The starting design is a 70-residue minibinder modelled against a DUF5655 domain-containing protein from Bacteroidota. None of the binders described here has been made or tested, so every structure and every effect on binding is a computed prediction.

Target sequence: MQTCPKCERELRNPNQWHNCVKVNIGDLFKNKAEELEFIFDRLLAEIIDWENIVVGATKNCVVFVHHKTFLIVRPMKTQLDIKFYSEREQNDFPIIKSLVLNTKHENHIRISSLDELTTEIYGLIKQSYQMS

Starting binder sequence: MEEALRELLAAQEEARRTGYMAIIEVEVEGRSLIVTVPPDARVSPEELERRLREALAEPGDHVVDLPPRN

Folding the sequences together gives this model.
Amino acid sequence: MQTCPKCERELRNPNQWHNCVKVNIGDLFKNKAEELEFIFDRLLAEIIDWENIVVGATKNCVVFVHHKTFLIVRPMKTQLDIKFYSEREQNDFPIIKSLVLNTKHENHIRISSLDELTTEIYGLIKQSYQMS
Amino acid sequence: MEEALRELLAAQEEARRTGYMAIIEVEVEGRSLIVTVPPDARVSPEELERRLREALAEPGDHVVDLPPRN
Repeated sequence: MQTCPKCERELRNPNQWHNCVKVNIGDLFKNKAEELEFIFDRLLAEIIDWENIVVGATKNCVVFVHHKTFLIVRPMKTQLDIKFYSEREQNDFPIIKSLVLNTKHENHIRISSLDELTTEIYGLIKQSYQMS
Repeated sequence: MEEALRELLAAQEEARRTGYMAIIEVEVEGRSLIVTVPPDARVSPEELERRLREALAEPGDHVVDLPPRN
């Protein structure tokens, strides 16, 4: 583990791709339901060790990239919006919204508690990661 | 559009200078797009505009992953 001299982010490899900007991800959860950050922390802990990922934040969301964006997590007031992609149509629970984009599908899951973060959701995110 | 292109060209230069991917949000015609910029991206202003318009024409949350060089 090495610390980036510019943003102080811990890196597995000195050449690891990352968003080298001091971004306070915690600010995204400000004034929103408390459990959302706990859900996000659990999700991050599962994903952070996957190979060759870059994690960055905008003012509204956390973006996960493996060659291409494969996961976007947006804290809403009471729900955590989890967006990921698939090659085939997926409309079954727990997916609440699915849109067709040229050659792929954009899928959303929205959860409000740790209970809702299931192995099925991790599996769907992994599929998005593998197709990126 | 002109503002978004200016921001993206600057992000490409910054990513190249730092060696790290840039992830930024730009606004076009009142709509937000998330753009990921690999450090070796060399996308022309014309191609940037084309990609942004293509993304805006699709339904859903707008994400544009710029290609690396080549």

The binder rests its strands and nearby loops against the target's strands. In the middle, binder residues Met21, Ile23 and Ile34 cover a mostly hydrophobic patch made of target Val54, Gly56, Cys61, Val63, Val65 and Ile72. To one side, binder Tyr20 lies against target Cys4, His18 and Cys20, and binder Pro39 meets target Trp17.

Polar contacts surround this patch. Binder Glu25 hydrogen bonds to target Thr58 and Asn60, and binder Glu58 to target Asn102. Binder Asp61 forms a salt bridge with target Lys83 while sitting close to the like-charged Glu106. On the binder's third strand, Val63 touches target Thr69, and Asp65 lies against target Lys68 and hydrogen bonds to Thr69.

All mutations are in the binder. Each mutant is built from, and compared with, the best design so far, called the baseline.

## Mutant 1: E25D/R51Y/D61Q

E25D/R51Y/D61Q is predicted to be harmless, with no clear gain either. The binder shifts, and its shorter Asp25, on the first strand, hydrogen bonds to the backbone of target Lys59 instead of to Thr58 and Asn60. Binder Gln61 loses its hold on target Lys83 and Glu106 and only grazes Leu101 and Asn102. Position 51, on the binder's second helix, makes no lasting contact as either residue. Gains and losses may be cancelling, and the starting design remains the baseline.

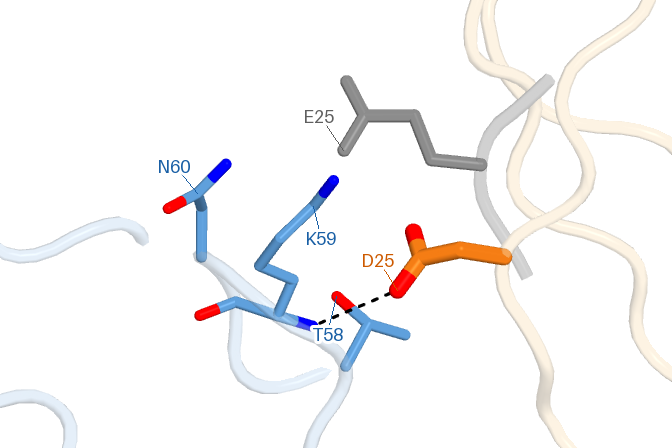
E25D beside target Thr58, Lys59 and Asn60, with the old side chain in gray, the new one in orange and target residues in blue. Throughout, dashed lines are the polar contacts of just the one model drawn; the description keeps to bonds found in a majority of the models.

## Mutant 2: E25Y/V63D/D65Y

The combination E25Y/V63D/D65Y is predicted to be very harmful. The binder no longer has a reliable placement, so there are no new contacts to read. Tyrosines replace the acids that hydrogen bonded to target Thr58, Asn60 and Thr69, and a charge replaces the valine beside Thr69. Any of these changes could be responsible.

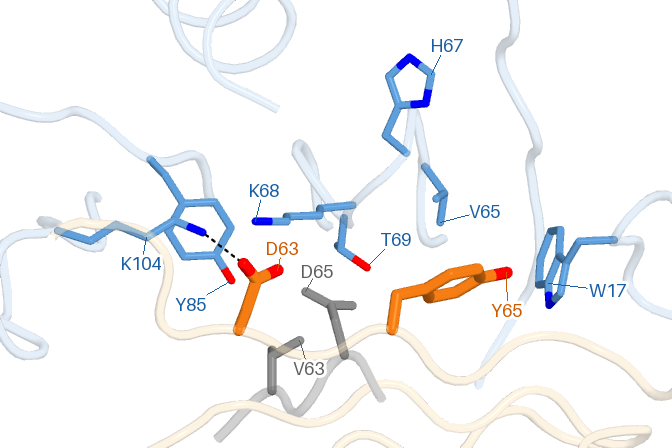
D65Y and V63D, shown with target residues including Val65, His67, Lys68 and Thr69.

## Mutant 3: Y20K/E25D/H62G

Y20K/E25D/H62G is predicted to be helpful. In the binder's loops, Lys20 gives up the tyrosine's contacts with target Cys4, His18 and Cys20, while position 62 has no stable partner before or after. Binder Asp25 again touches target Thr58 and hydrogen bonds to the Lys59 backbone.

The binder also repositions, bringing Glu7 and Ala10 of its first helix against target Trp17, and its Ile34 against target Thr58. The gain may come from this new seating, though no single mutation can be credited. All three enter the baseline.

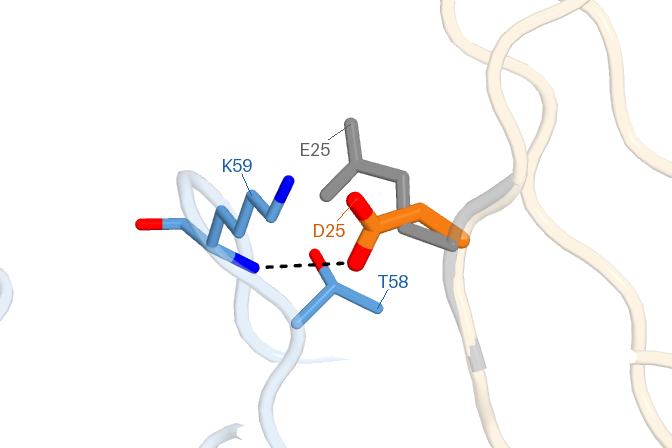
E25D near target Thr58 and Lys59, with the old binder laid onto the new pose.

## Mutant 4: E14M

On its own, E14M is predicted to be harmless and leaves the design about level. Glu14, on the binder's first helix, only brushes target Arg9, and methionine finds no lasting partner. Elsewhere, binder Glu58 gains contact with target Asn102 as binder Ala10 leaves target Trp17. Glu14 seems to contribute little in this pose, and the baseline is unchanged.

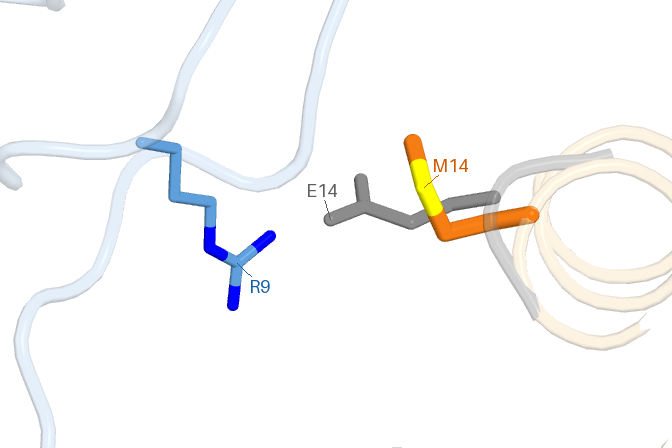
E14M next to target Arg9.

## Mutant 5: A22L/R51Y

Together, A22L/R51Y are predicted to be helpful. Leu22, on the binder's first strand, just reaches target Arg9, which alanine did not, and Tyr51 has no steady contact with the target, just like the arginine before it.

The clearer changes are elsewhere: binder Glu14 now forms a salt bridge with target Arg9, and binder Glu27 with target Lys59. The mutations may act indirectly by adjusting how the binder presents these acids, but their shares cannot be separated. Both are carried forward.

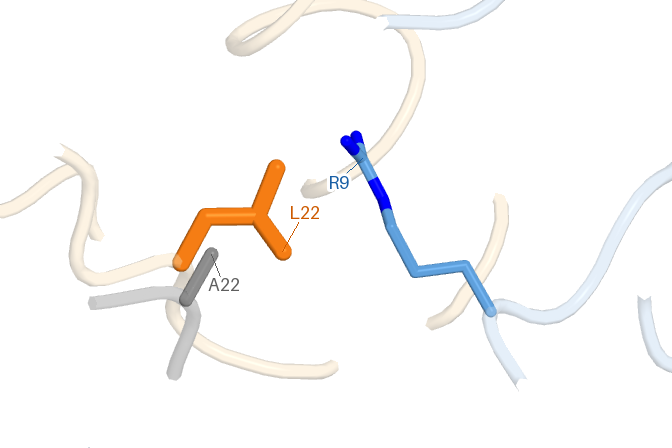
A22L with target Arg9.

## Mutant 6: T36M

The single mutation T36M is predicted to be strongly harmful. Thr36, on the binder's second strand, lightly touches target Val65 and Thr69, whereas methionine settles against Val65. A fuller hydrophobic contact would normally look attractive, so the contacts do not explain the loss. Perhaps the long side chain crowds the interface, or the strand prefers a beta-branched residue. Thr36 stays.

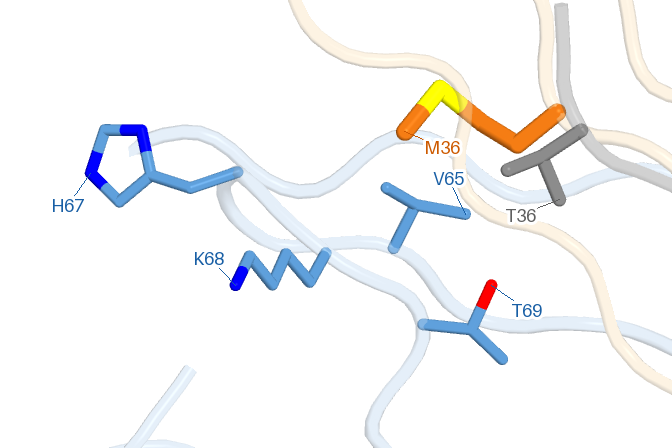
T36M among target Val65, His67, Lys68 and Thr69.

## Mutant 7: M21V/D25Y/P59Y

M21V/D25Y/P59Y is predicted to be very harmful. Binder Met21 sat firmly against target Val54 and Val65, which the shorter valine only skims. Binder Tyr25 leaves target Thr58 and Lys59 for Asn19 and Val21, and binder Tyr59 loses the proline's contact with target Leu101.

As the binder shifts, its first helix gains contact with target Trp17, but its Glu14 parts from target Arg9 and its Ile23 moves from target Val63 to Val54. With so much disturbed, the blame cannot be assigned.

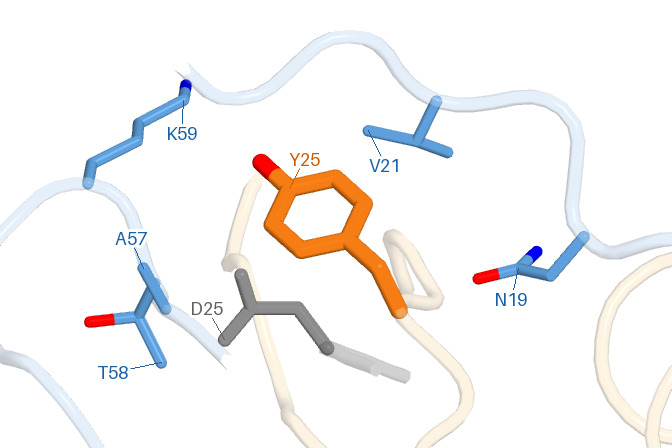
D25Y with target Asn19, Val21, Ala57, Thr58 and Lys59.

## Mutant 8: P59Y/D65L

For P59Y/D65L, the effect is predicted to be severely harmful. No dependable binding arrangement emerges. In the baseline, binder Pro59 rests against target Leu101, and binder Asp65 hydrogen bonds to both the side chain and backbone of target Thr69. Leucine's side chain cannot make such bonds, and removing proline may loosen its loop, so either mutation could matter.

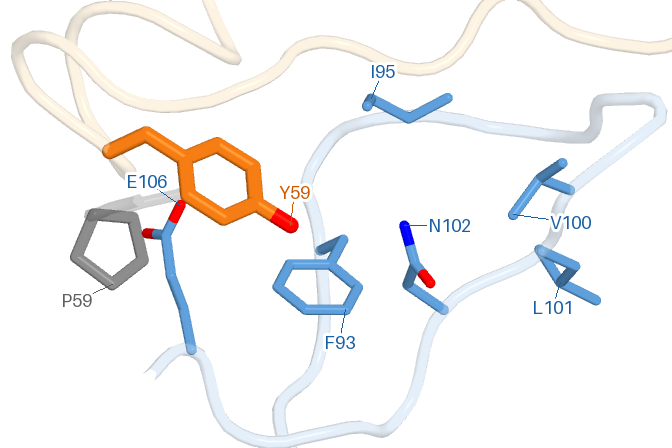
P59Y, shown with target residues including Val100, Leu101, Asn102 and Glu106.

## Mutant 9: E7M/G60M/D65T

E7M/G60M/D65T is predicted to be harmful by a wide margin. Binder Met7 trades a hydrogen bond to target Asn19 for packing against Trp17 and Asn19, and binder Met60 reaches target Lys97 and Leu99. Binder Thr65 keeps only a faint touch on target His67, Lys68 and Thr69, without the aspartate's hydrogen bonds.

Binder Thr36 picks up a hydrogen bond to target Thr69, and binder Ile23 and Thr36 both gain contact with target Val65. These additions do not compensate, possibly because of what was lost at binder position 65, though the methionines may also contribute.

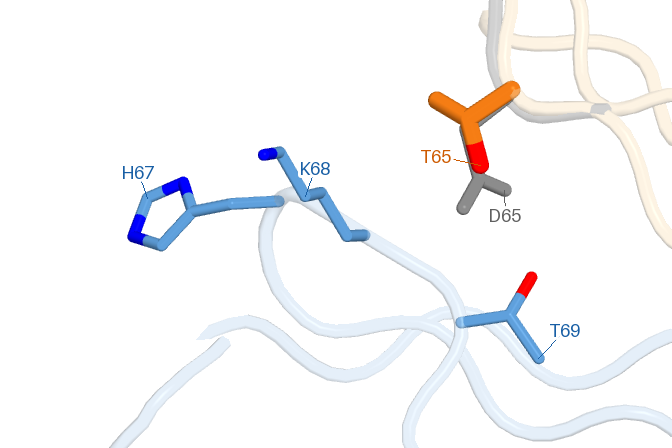
D65T beside target His67, Lys68 and Thr69.

## Mutant 10: D25E

D25E, a return to the starting residue, is predicted to be harmful. Binder Glu25 still touches target Thr58 but loses the hydrogen bond to the Lys59 backbone, and the salt bridge from binder Glu27 to Lys59 disappears too. The charge is the same, so the extra methylene appears to fit this target loop less well. Asp25 is retained.

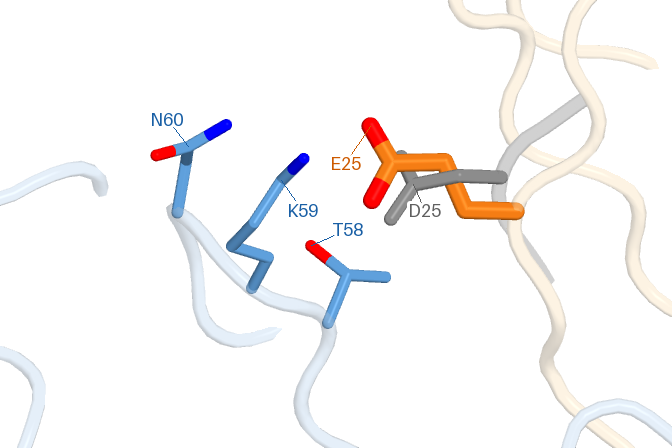
D25E against target Thr58, Lys59 and Asn60.

## Mutant 11: D65Y

By itself, D65Y is predicted to be very harmful. Changing this one residue on the binder's third strand is enough to leave its placement uncertain. Aspartate offers a compact hydrogen bond acceptor to target Thr69 and a negative charge beside Lys68, and a bulky, neutral ring probably cannot fill either role. This mutation alone could account for the result of mutant 2.

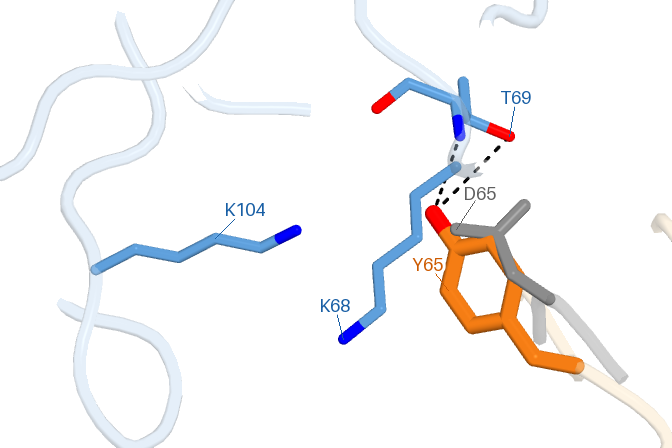
D65Y with target Lys68, Thr69 and Lys104.

## Mutant 12: D25S/I34Y

The pair D25S/I34Y is predicted to be strongly harmful. Binder Ser25 leaves target Thr58 and Lys59 and makes a backbone hydrogen bond with Asn19. On the binder's second strand, Tyr34 keeps the isoleucine's contact with target Thr58 but loses Val63. A flat, polar-tipped ring may suit the hydrophobic patch poorly, although losing Asp25 is also a plausible cause.

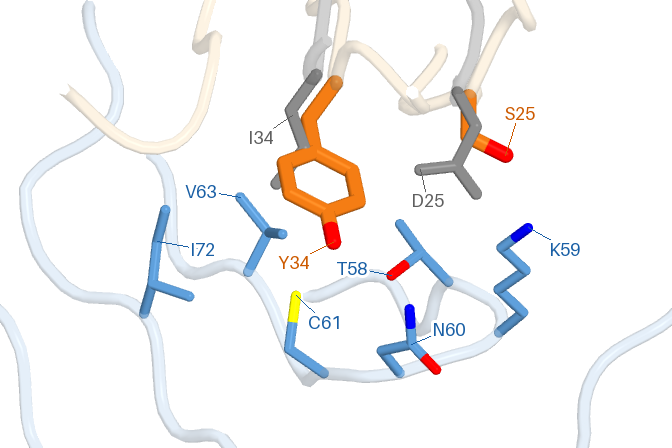
I34Y and D25S with target Thr58, Lys59, Asn60, Cys61, Val63 and Ile72.

## Mutant 13: E58L/D65V

E58L/D65V is predicted to be severely harmful, and the binder's position can no longer be trusted. Binder Glu58 only grazes target Leu101 and Asn102 in the baseline, whereas binder Asp65 is hydrogen bonded to target Thr69. That makes the valine the likelier cause, though this mutant does not isolate it.

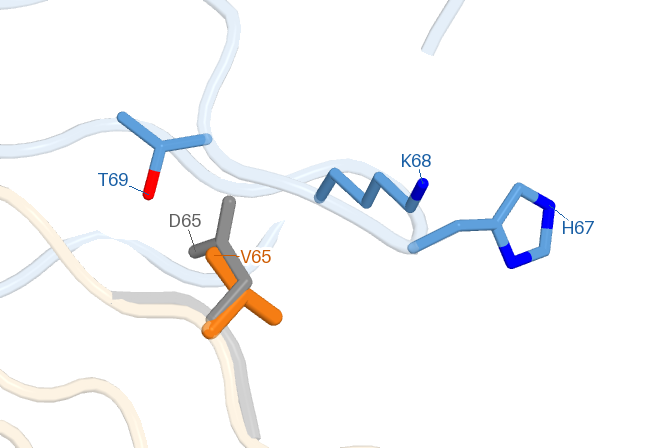
D65V near target His67, Lys68 and Thr69, with the mutant laid onto the earlier design's pose.

## Mutant 14: D61Q

Made alone, D61Q is predicted to be helpful. In this binder loop, Asp61 has a salt bridge to target Lys83 but also lies near the negative Glu106. Glutamine hydrogen bonds to Lys83, makes a backbone hydrogen bond with Glu106 and reaches target Ile72. Binder Ile34 also gains contact with Ile72, and binder Glu58 with target Leu101.

A neutral amide probably suits this mixed-charge spot because it engages the lysine without repelling the glutamate. The benefit seems to depend on context, since Gln61 missed these partners in the shifted pose of mutant 1. D61Q joins the baseline.

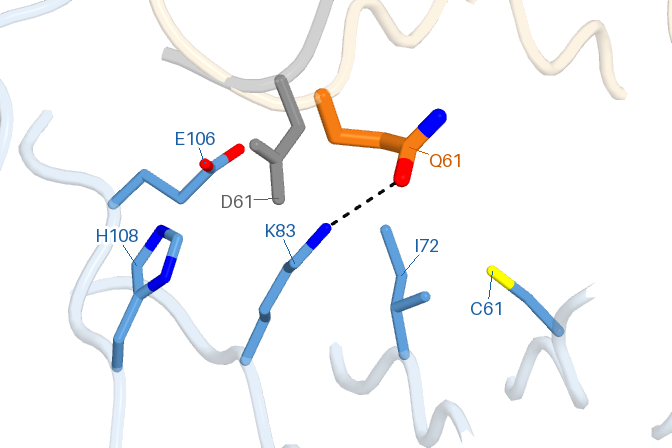
D61Q with target Cys61, Ile72, Lys83, Glu106 and His108.

## Mutant 15: E7Q/I34V/D65G

E7Q/I34V/D65G is predicted to be very harmful. The modelling yields no convincing pose. Binder Glu7 had touched target Asn19, and binder Ile34 had spanned target Thr58, Cys61, Val63 and Ile72, which a smaller valine might cover less well. Glycine removes the binder's side chain at target Thr69 entirely, fitting the pattern of the other Asp65 replacements.

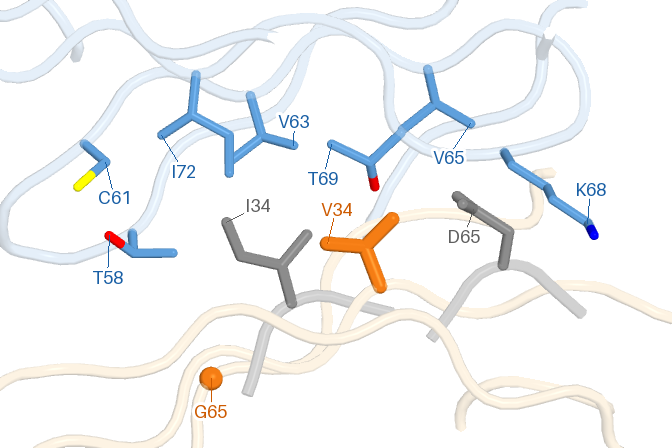
I34V and D65G with target Thr58, Cys61, Val63, Val65, Lys68, Thr69 and Ile72.

## Mutant 16: T18E/I24M

T18E/I24M is predicted to be harmless, making no clear difference. On the binder's first helix, Glu18 has a lighter contact with target Glu10 than threonine did. On its first strand, Met24 brushes target Asn19 as well as the Thr58 that isoleucine grazed. Both positions appear peripheral enough to tolerate these changes, and neither mutation is kept.

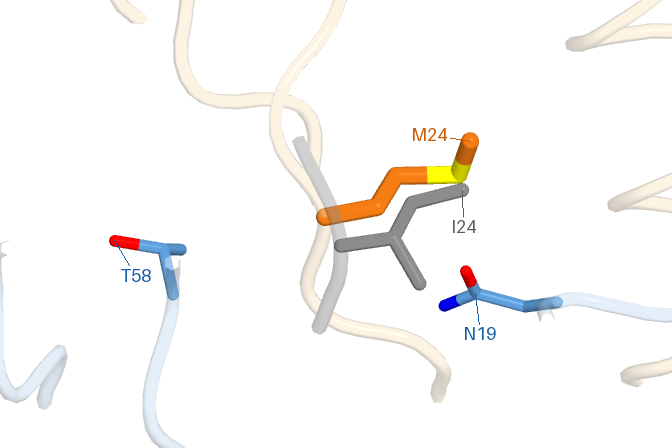
I24M near target Asn19 and Thr58.

## Mutant 17: I24V/D25E

The pairing I24V/D25E is predicted to be harmful. Binder Val24 loses a slight contact with target Thr58. Binder Glu25 packs less against target Lys59, but this time keeps the hydrogen bond to its backbone. Losing that bond therefore cannot explain both this result and mutant 10. A poorer overall fit of the longer side chain would agree with both, though Val24 may play a part here.

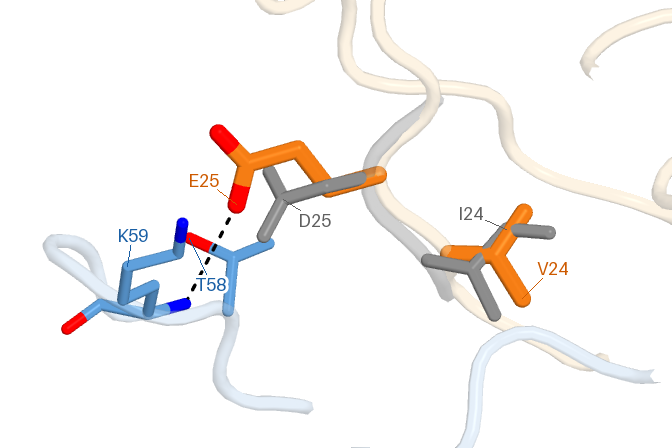
D25E and I24V beside target Thr58 and Lys59.

## Mutant 18: R17K/I23R/E58N

R17K/I23R/E58N is predicted to be strongly harmful, leaving no well-defined complex. In the baseline, binder Arg17 touches target Met1 and hydrogen bonds to the Glu10 backbone, while binder Glu58 does the same with target Leu101 and the Asn102 backbone. Binder Ile23 sits against target Val63. Putting a long, charged arginine on that hydrophobic surface is the most suspect change, but the others cannot be excluded.

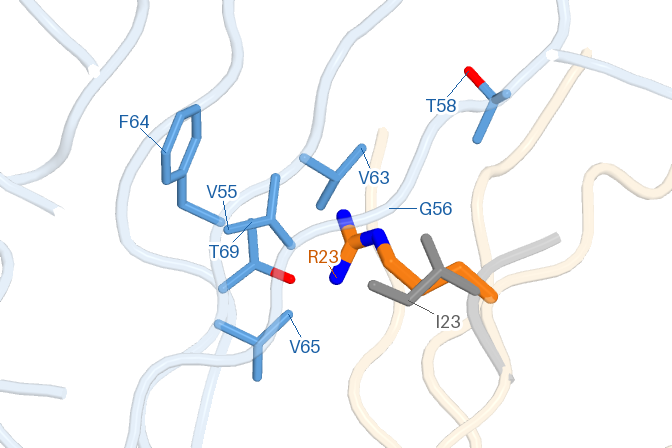
I23R near target Val55, Gly56, Val63 and Val65, with the mutant laid onto the earlier design's pose.

## Mutant 19: E7L/E13F/I23M

The combination E7L/E13F/I23M is predicted to be very harmful. Binder Leu7 moves from target Asn19 to Trp17, and binder Phe13 gives up a salt bridge with target Arg12 without finding a new partner. Binder Met23 spreads across target Val54, Val55, Gly56, Val63 and Val65, while binder Gln61 loses target Ile72. The broader hydrophobic contact does not rescue the design, perhaps because the salt bridge matters more or because methionine crowds the patch.

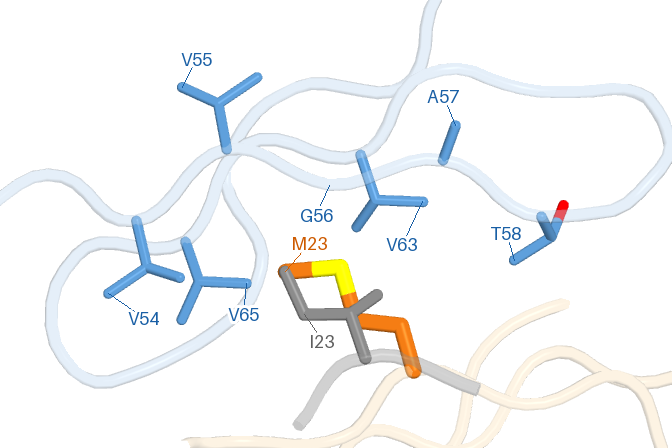
I23M over target Val54, Val55, Gly56, Ala57, Thr58, Val63 and Val65.

## The resulting design

The best design is mutant 14, which carries Y20K/A22L/E25D/R51Y/D61Q/H62G. It is predicted to be a large improvement on the start, and its interface is modelled with confidence.

Final binder sequence: MEEALRELLAAQEEARRTGKMLIIDVEVEGRSLIVTVPPDARVSPEELERYLREALAEPGQGVVDLPPRN

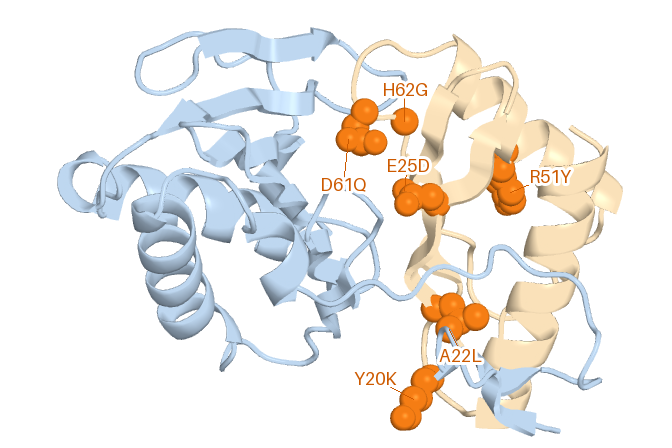
The whole final complex, with the target in pale blue, the binder in pale orange and the side chains that differ from the start as orange spheres.

## What the target wants

The predictions favor a hydrophobic center with closely fitted polar residues around it. Binder Met21, Ile23 and Ile34 cover target Val54, Val63, Val65 and Ile72. Every mutant altering them fares much worse, although always alongside other mutations.

Single mutations give the firmest guidance. Binder position 65 favors aspartate against target Lys68 and Thr69: tyrosine alone is predicted to be very harmful, as are combinations containing leucine, threonine, valine or glycine. Position 25 favors aspartate over glutamate at target Thr58 and Lys59. Position 61 favors neutral glutamine between target Lys83 and Glu106, and position 36 favors threonine over methionine.

At the edges of the final model, binder Glu13 and Glu14 pair with target Arg12 and Arg9, and binder Glu58 and Pro59 rest against the target loop around Leu101, though their individual value is less certain. Overall, the predictions argue against replacing Asp65, lengthening Asp25, placing charge on the hydrophobic patch, or trading well-placed polar contacts for extra hydrophobic bulk.